Scientist: The target is the bacterial ribonuclease VapC: MTDYILDTDTCIFWLKGSDRVDRRIRDVGPRALSIAVITECELYYGAYKSHRREQNIAVVDSLRRRVSTLHTSQETAPVYGALKADLSQRGEVLDDADILIASIALVHRRVLVTHNTKHFHRIPGLSIEDWV

The starting antibody Fv, numbered sequentially along each chain, is: VH: QVQLQQSGPRLVRPSQTLSLTCAISGDSVDNEELLWSWIRQSPSRGLEWLGRTKYYEGFTNDYAVSVKSRITVNPDTSRNQFTLQLNSVTPEDTALYYCARSETLLFYFDIWGQGTLVTVSS VL: QSALTQPASVSGSPGQSITISCTGTSSDKVNMDLLSWYQQHPDKAPKVLLYEVSIRISGVSSRFSGSKSGNTASLTISGLQAEDQADYHCSSVDSKYRFVFGGGTKLTVL

Predicted complex (target, then binder):
């Protein structure tokens, strides 16, 4: 059974009612779905800055209750350090948030679901799917 | 201030088409975060969800199984409204009809139209 | 007809607590974790009180609370007031997110 971690863009497609994302969500089931706490930070920021703040917070709260939240751990730190050093040596720049999400995905052995596949293909050992 | 204003005939003869309109103010029928539904209420069946339209890369519709063969929900972005068409009506379609709004992932209706009582009789 | 079953009526005295039940049938796969409660006064549209079993809509009195055990959700109204006299409906969705409503419960405040 495959377990997934959803990137922020996929969560936004889900929130906006993408039929393709919704079908995959239903097919894999809630026990196989997770998001990183970093993704939660981004989703709450979007909700708090929106003109429909209360309603959008409720939507993010609802999404959060339907998936597992994955956090950093002692195992995440060395994975992050190795990834960032390797990318830096190769001259490839990724945001720290993306390297953290990828590190969490690797530590928890989850497939990263993102539409930004070109961005994340630089990370060795990371399994990636695009549900749009 | 989002409001749903309903209009349409209140008397329909059997075998004809029931047609109701829900005009939206304060929001847009093509808002990707929202879904627009028709719900009816009768003493014998209580509240009954009929169908909805939503916009994401085009409009798509979902309908209740009980009316799927007879129902169409038509969004109209130029007038910012959506309509219910229910074909081949019988007296069992007599009900108080509501339009209502919900949000994606929130499974409740937060804004309702005022209601239209439609009687199907000869 | 409905995959959600409610008692036809309940009653209570002012100041007391009452509970209205809503039970799902296994045959329809209604998702009881996504259950909402509505209050409906005569000649008015339903007004949502709670969603996802227990989460109160902003502005709804804390006298209204919700819980679930197995396939049965419960709406509890504490400190019953005359204005609570109304019809109460539960609602949820099936596996294709089609909405289902319970038959409704008439609450009488004596």
């Amino acid at each position: 059974m495959t377990d997934y971690i959803l990137d922020t863009d996929t969560c936004i497609f889900w929130l906006k009612g993408s039929d393709r994302v919704d079908r995959r969500i239903r097919d894999v089931g809630p026990r196989a779905l997770s998001i990183a706490v970093i993704t939660e930070c981004e989703l709450y920021y979007g909700a708090y800055k929106s003109h429909r703040r209360e309603q959008n917070i409720a939507v993010v709260d609802s999404l959060r209750r339907r998936v597992s939240t994955l956090h950093t751990s002692q195992e995440t730190a060395p994975v992050y350090g190795a990834l960032k050093a390797d990318l830096s040596q190769r001259g490839e720049v990724l945001d720290d948030a993306d390297i953290l999400i990828a590190s969490i995905a690797l530590v928890h052995r989850r497939v990263l679901v993102t539409h930004n596949t070109k961005h994340f293909h630089r990370i060795p050992g990371l399994s990636i799917e695009d549900w749009v | 201030q989002v409001q749903l204003q309903q209009s349409g005939p209140r008397l329909v003869r059997p075998s004809q088409t029931l047609s109701l309109t829900c005009a939206i103010s304060g929001d847009s029928v093509d808002n990707e975060e929202l879904l627009w539904s028709w719900i009816r209420q009768s003493p014998s069946r209580g509240l009954e969800w009929l169908g909805r339209t939503k916009y994401y890369e085009g409009f798509t519709n979902d309908y209740a199984v009980s009316v799927k063969s007879r129902i169409t929900v038509n969004p109209d972005t130029s007038r910012n409204q959506f309509t219910l068409q229910l074909n081949s009506v019988t007296p069992e379609d007599t009900a108080l009809y509501y339009c209502a709004r919900s949000e994606t992932l929130l499974f409740y209706f937060d804004i309702w139209g005022q209601g239209t009582l439609v009687t199907v009789s000869s | 007809q409905s995959a959600l079953t409610q008692p036809a009526s309940v009653s209570g005295s002012p100041g007391q607590s009452i509970t209205i039940s809503c039970t799902g049938t296994s045959s329809d796969k209604v998702n009881m974790d996504l259950l909402s409660w509505y209050q409906q006064h005569p000649d008015k549209a339903p007004k949502v009180l709670l969603y996802e079993v227990s989460i109160r809509i902003s502005g709804v009195s804390s006298r209204f609370s919700g819980s679930k055990s197995g396939n049965t959700a419960s709406l509890t109204i504490s400190g019953l007031q005359a204005e609570d006299q109304a019809d109460y409906h539960c609602s949820s969705v099936d596996s294709k997110y089609r909405f289902v409503f319970g038959g409704g419960t008439k609450l009488t405040v004596l």

All structures, and all verdicts on whether binding rises, falls or holds, are computed rather than measured.

Does heavy-chain K54H+L106W weaken the interaction?

Colleague: Yes, it is predicted to weaken greatly, so the starting design remains the parent. In the parent, heavy-chain Lys54 hydrogen-bonds to the target's Gly17 backbone and salt-bridges Asp19, while heavy-chain Leu106 rests against the target's helical Ala58 and Val59. This candidate cannot be placed reliably, and neither substitution can be blamed alone.

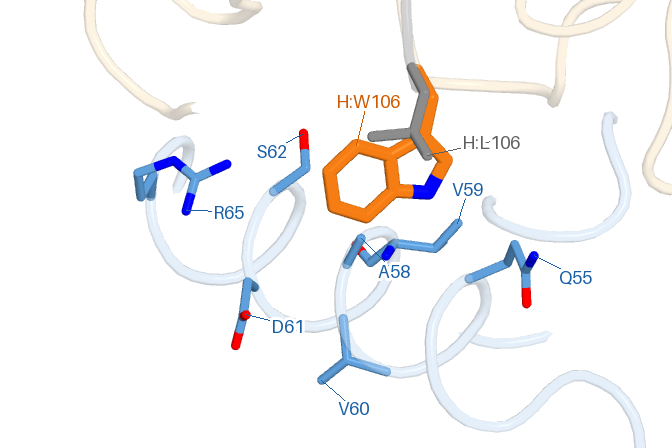
Heavy-chain L106W overlaid on the parent's pose near target Ala58 and Val59, with the old side chain gray, the new orange and the target blue. The close-ups each come from a single predicted structure, whose polar contacts are dashed; the text goes by what most predictions agree on, which may be fewer bonds.

Scientist: How's binding affected by heavy-chain L34Y?

Colleague: It isn't, really, in the prediction. In CDR-H1, leucine grazes target Arg52, whereas tyrosine packs against it and forms a hydrogen bond. However, heavy-chain Leu105 loses contact with target Ser62 and Leu63, perhaps offsetting that. The parent stays.

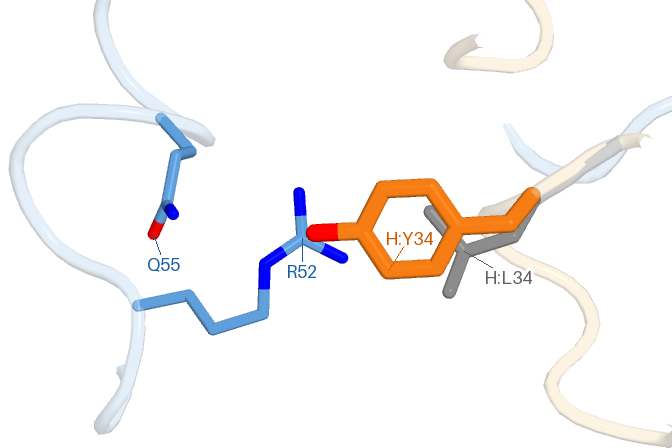
Heavy-chain L34Y beside target Arg52 and Gln55.

Scientist: In what direction, if any, would light-chain Y51D move binding?

Colleague: Sharply downward, as modelled, with no dependable pose, so tyrosine stays. This framework residue only brushes target Ala58 and Arg65, which doesn't explain so large a loss.

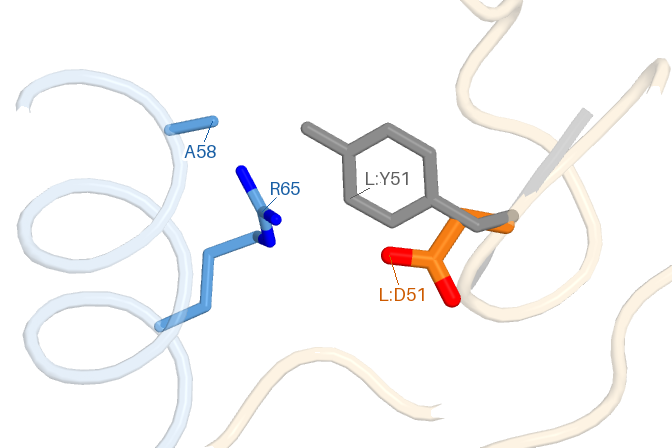
Light-chain Y51D near target Ala58 and Arg65.

Scientist: Does heavy-chain L106I weaken the interaction?

Colleague: Yes, predicted binding falls steeply, and no reliable pose emerges. Isoleucine is just as hydrophobic but branches nearer the backbone, suggesting that this CDR-H3 position needs leucine's shape against target Ala58 and Val59. Leucine is kept.

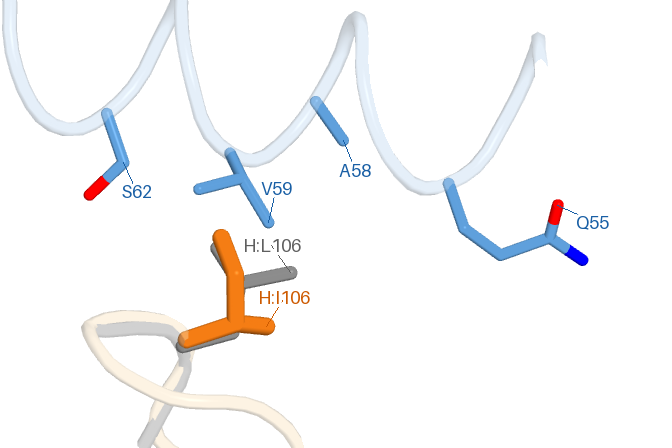
Heavy-chain L106I beside target Ala58 and Val59.

Scientist: How's binding affected by heavy-chain K54N+L106V?

Colleague: Very negatively, by prediction, and the candidate is dropped. Its placement is uncertain, but asparagine lacks the charge to pair with target Asp19, and valine may fit target Ala58 and Val59 poorly. Either could be responsible.

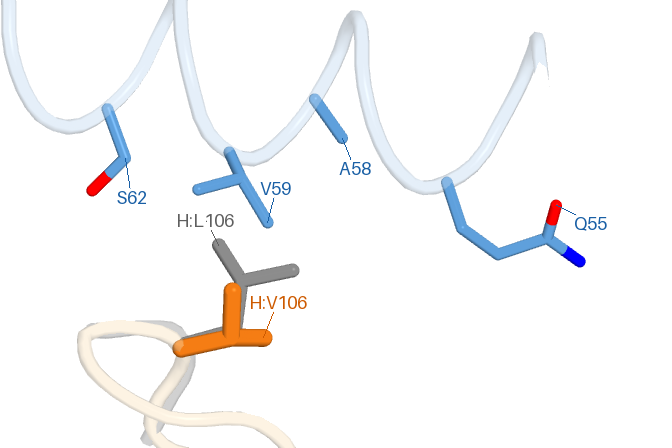
Heavy-chain L106V overlaid on the parent's pose near target Ala58 and Val59.

Scientist: Which way, if any, would heavy-chain N31E move binding?

Colleague: Strongly upward, as computed, making this the new parent. In CDR-H1, asparagine has no lasting contact, and glutamate merely skims target His51. The benefit may be indirect: heavy-chain Glu33 gains packing and a backbone hydrogen bond with target Lys16, and light-chain Tyr97 hydrogen-bonds to target Asp22.

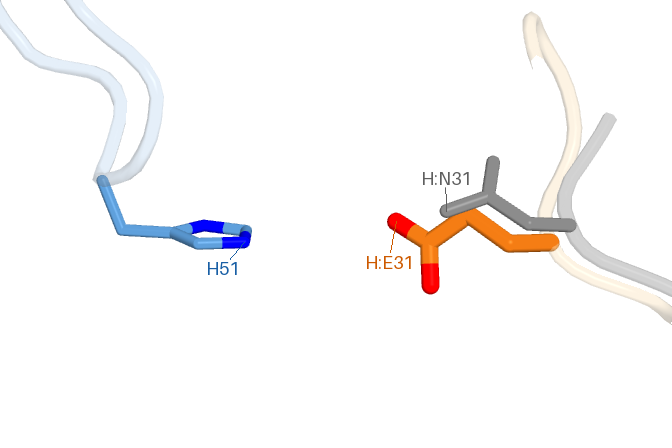
Heavy-chain N31E near target His51.

Scientist: Does heavy-chain T104Q weaken the interaction?

Colleague: No, the modelled interaction is essentially unaffected. Both residues lie against target Leu15, and glutamine also reaches target Gly17 and hydrogen-bonds to the Trp14 backbone. Meanwhile, light-chain Ser58 loses its hydrogen bond to target Glu54. Threonine stays.

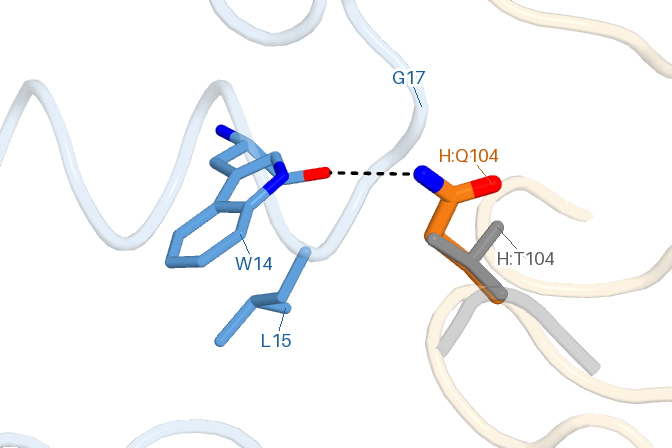
Heavy-chain T104Q beside target Trp14, Leu15 and Gly17.

Scientist: How's binding affected by heavy-chain E31T + light-chain S58I?

Colleague: Hardly at all, in the prediction, so neither is adopted. Threonine gives up the faint contact with target His51, while isoleucine, in CDR-L2, replaces the hydrogen bond to target Glu54 with packing. Heavy-chain position 31 may not strictly need a charge, though the substitutions could mask each other.

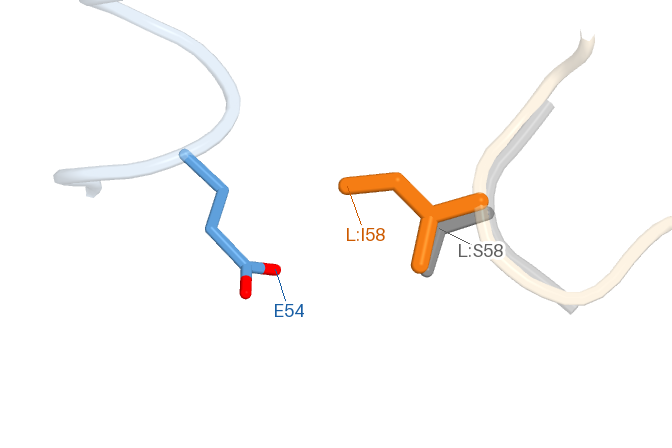
Light-chain S58I beside target Glu54.

Scientist: In what direction, if any, would heavy-chain F107M move binding?

Colleague: Predicted binding stays put, as does the parent. Phenylalanine lies against target Arg66, which methionine scarcely reaches. Light-chain Leu34 and Ile55 settle against target Arg66 and Arg65 respectively, possibly compensating.

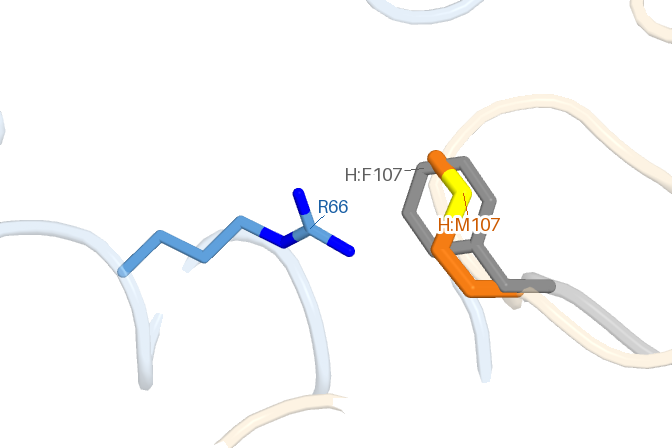
Heavy-chain F107M beside target Arg66.

Scientist: Does light-chain L34R weaken the interaction?

Colleague: No, it is computed to be about the same. In CDR-L1, arginine packs against target Arg66, which leucine only brushes, but this brings positive charges together. Heavy-chain Phe107 also loses its packing there, so the effects may cancel. Leucine remains.

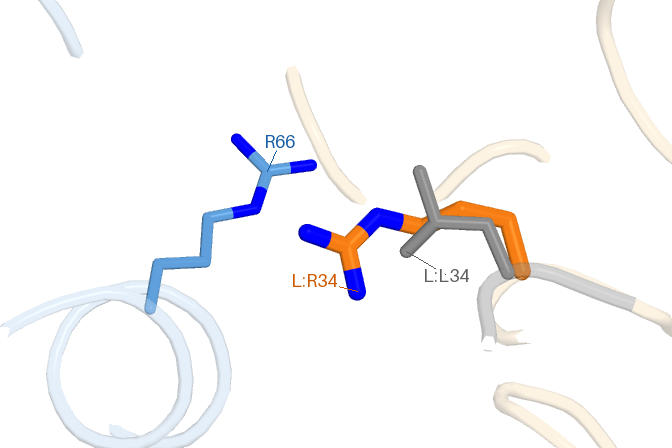
Light-chain L34R beside target Arg66.

Scientist: How's binding affected by light-chain E52L?

Colleague: Very negatively, as modelled, so glutamate stays. From CDR-L2 it hydrogen-bonds to target Ser62 and salt-bridges Arg65. Leucine can do neither and simply leans on the serine, while heavy-chain Leu105 loses its hold on target Arg66. This polar patch appears to want an acidic partner.

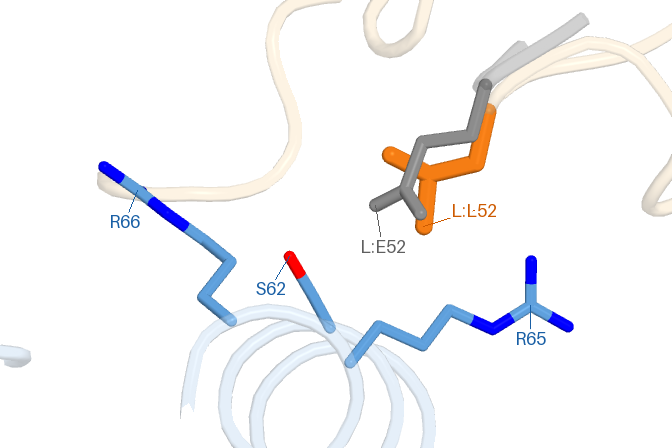
Light-chain E52L near target Ser62, Arg65 and Arg66.

Scientist: Which way, if any, would heavy-chain E33G move binding?

Colleague: Upward, by prediction, and this candidate becomes the parent. Glycine sacrifices the salt bridge to target Arg52 and packing against target Lys16, keeping the backbone hydrogen bond to that lysine. Those losses don't explain an improvement, though glycine's flexibility might ease strain in the loop.

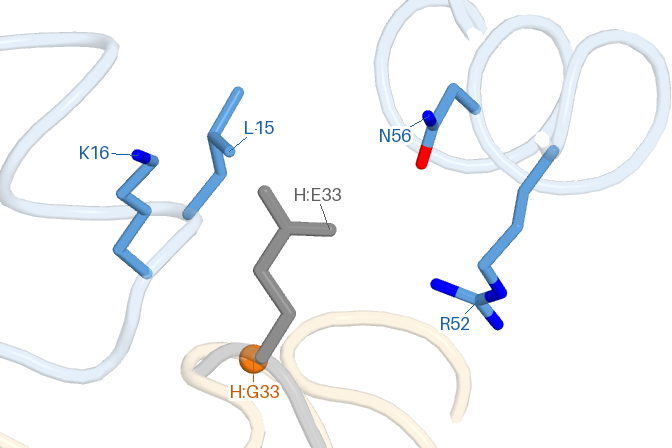
Heavy-chain E33G near target Lys16 and Arg52.

Scientist: Does heavy-chain E103V + light-chain Y97N weaken the interaction?

Colleague: No, the predicted interaction tightens, and both carry forward. In CDR-H3, valine stays against target Gln55 but loses glutamate's contact with Val59 and salt bridge to Arg52. In CDR-L3, asparagine keeps the hydrogen bond to target Asp22 without tyrosine's packing against Asp22 and Arg26. Heavy-chain Arg101 gains a hydrogen bond to target Gln55, which may help, but neither substitution earns sole credit.

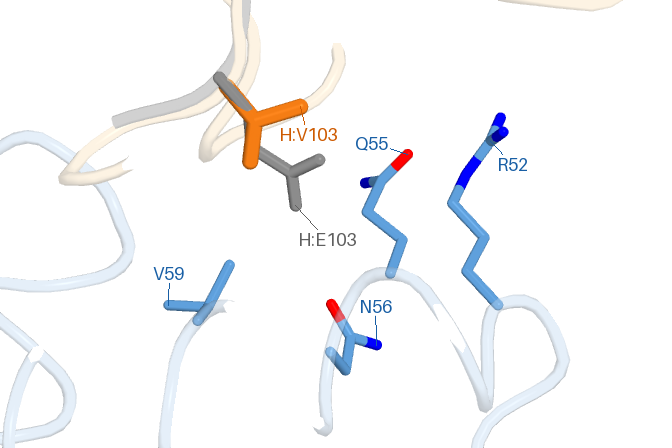
Heavy-chain E103V near target Arg52, Gln55 and Val59.

Scientist: How's binding affected by heavy-chain Y55W+L105D?

Colleague: Negatively, as computed, so the parent stands. Either aromatic residue in CDR-H2 only skims target Lys16. In CDR-H3, leucine nestles among target Trp14, Leu15, Leu63 and Arg66; aspartate salt-bridges Arg66 but retains packing only with Leu15. Lost hydrophobic contact is a plausible cause, although the pair prevents a firm assignment.

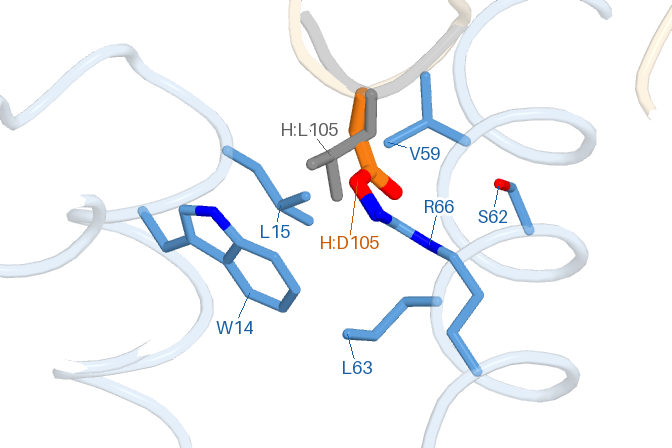
Heavy-chain L105D among target Trp14, Leu15, Leu63 and Arg66.

Scientist: In what direction, if any, would heavy-chain T104N move binding?

Colleague: No direction; it is expected to stay put, and threonine is retained. Asparagine exchanges packing against target Leu15 for hydrogen bonds to the Trp14 and Leu15 backbone. As with glutamine, new bonds may only repay the cost of displacing water.

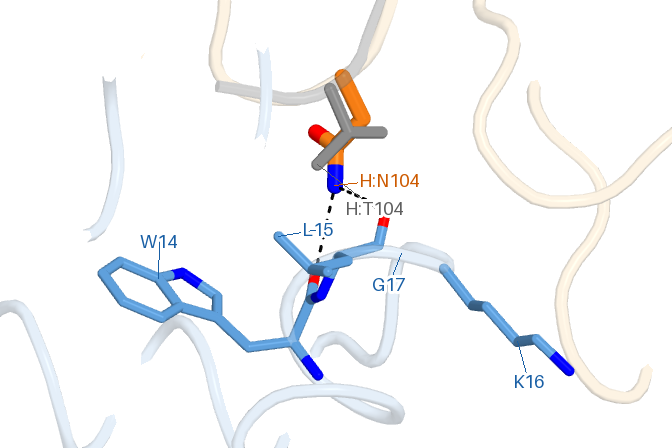
Heavy-chain T104N beside target Trp14 and Leu15.

Scientist: Which design is best overall?

Colleague: The one carrying heavy-chain N31E+E33G+E103V and light-chain Y97N, predicted to bind far better than the start, with a confidently modelled interface: VH: QVQLQQSGPRLVRPSQTLSLTCAISGDSVDEEGLLWSWIRQSPSRGLEWLGRTKYYEGFTNDYAVSVKSRITVNPDTSRNQFTLQLNSVTPEDTALYYCARSVTLLFYFDIWGQGTLVTVSS VL: QSALTQPASVSGSPGQSITISCTGTSSDKVNMDLLSWYQQHPDKAPKVLLYEVSIRISGVSSRFSGSKSGNTASLTISGLQAEDQADYHCSSVDSKNRFVFGGGTKLTVL

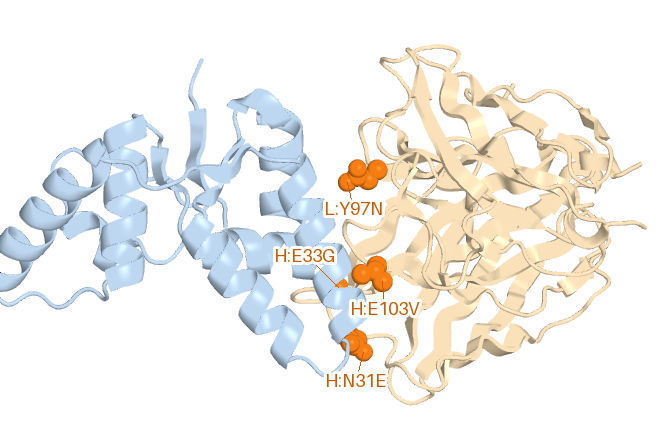
The whole final complex, with the target pale blue, the binder pale orange and side chains that differ from the start as orange spheres.

Scientist: What does this target want from a binder?

Colleague: The predictions favor a closely fitted hydrophobic center, with heavy-chain Leu105 and Leu106 against the target's helices. Around it they favor complementary charges: light-chain Glu52 facing target Arg65, heavy-chain Lys54 facing target Asp19, and heavy-chain Glu32 facing target Lys16. In the final model, heavy-chain Asp27 and Glu31 both pair with target Arg52. Glycine is preferred at heavy-chain position 33, as is the combination of heavy-chain Val103 and light-chain Asn97, while heavy-chain position 104 accepts several neutral polar residues.

They argue against reshaping heavy-chain Leu106, making light-chain Glu52 hydrophobic, replacing light-chain Tyr51 with aspartate and, less certainly, putting a charge at heavy-chain position 105. An extra hydrogen bond or salt bridge alone is no reason to expect tighter binding.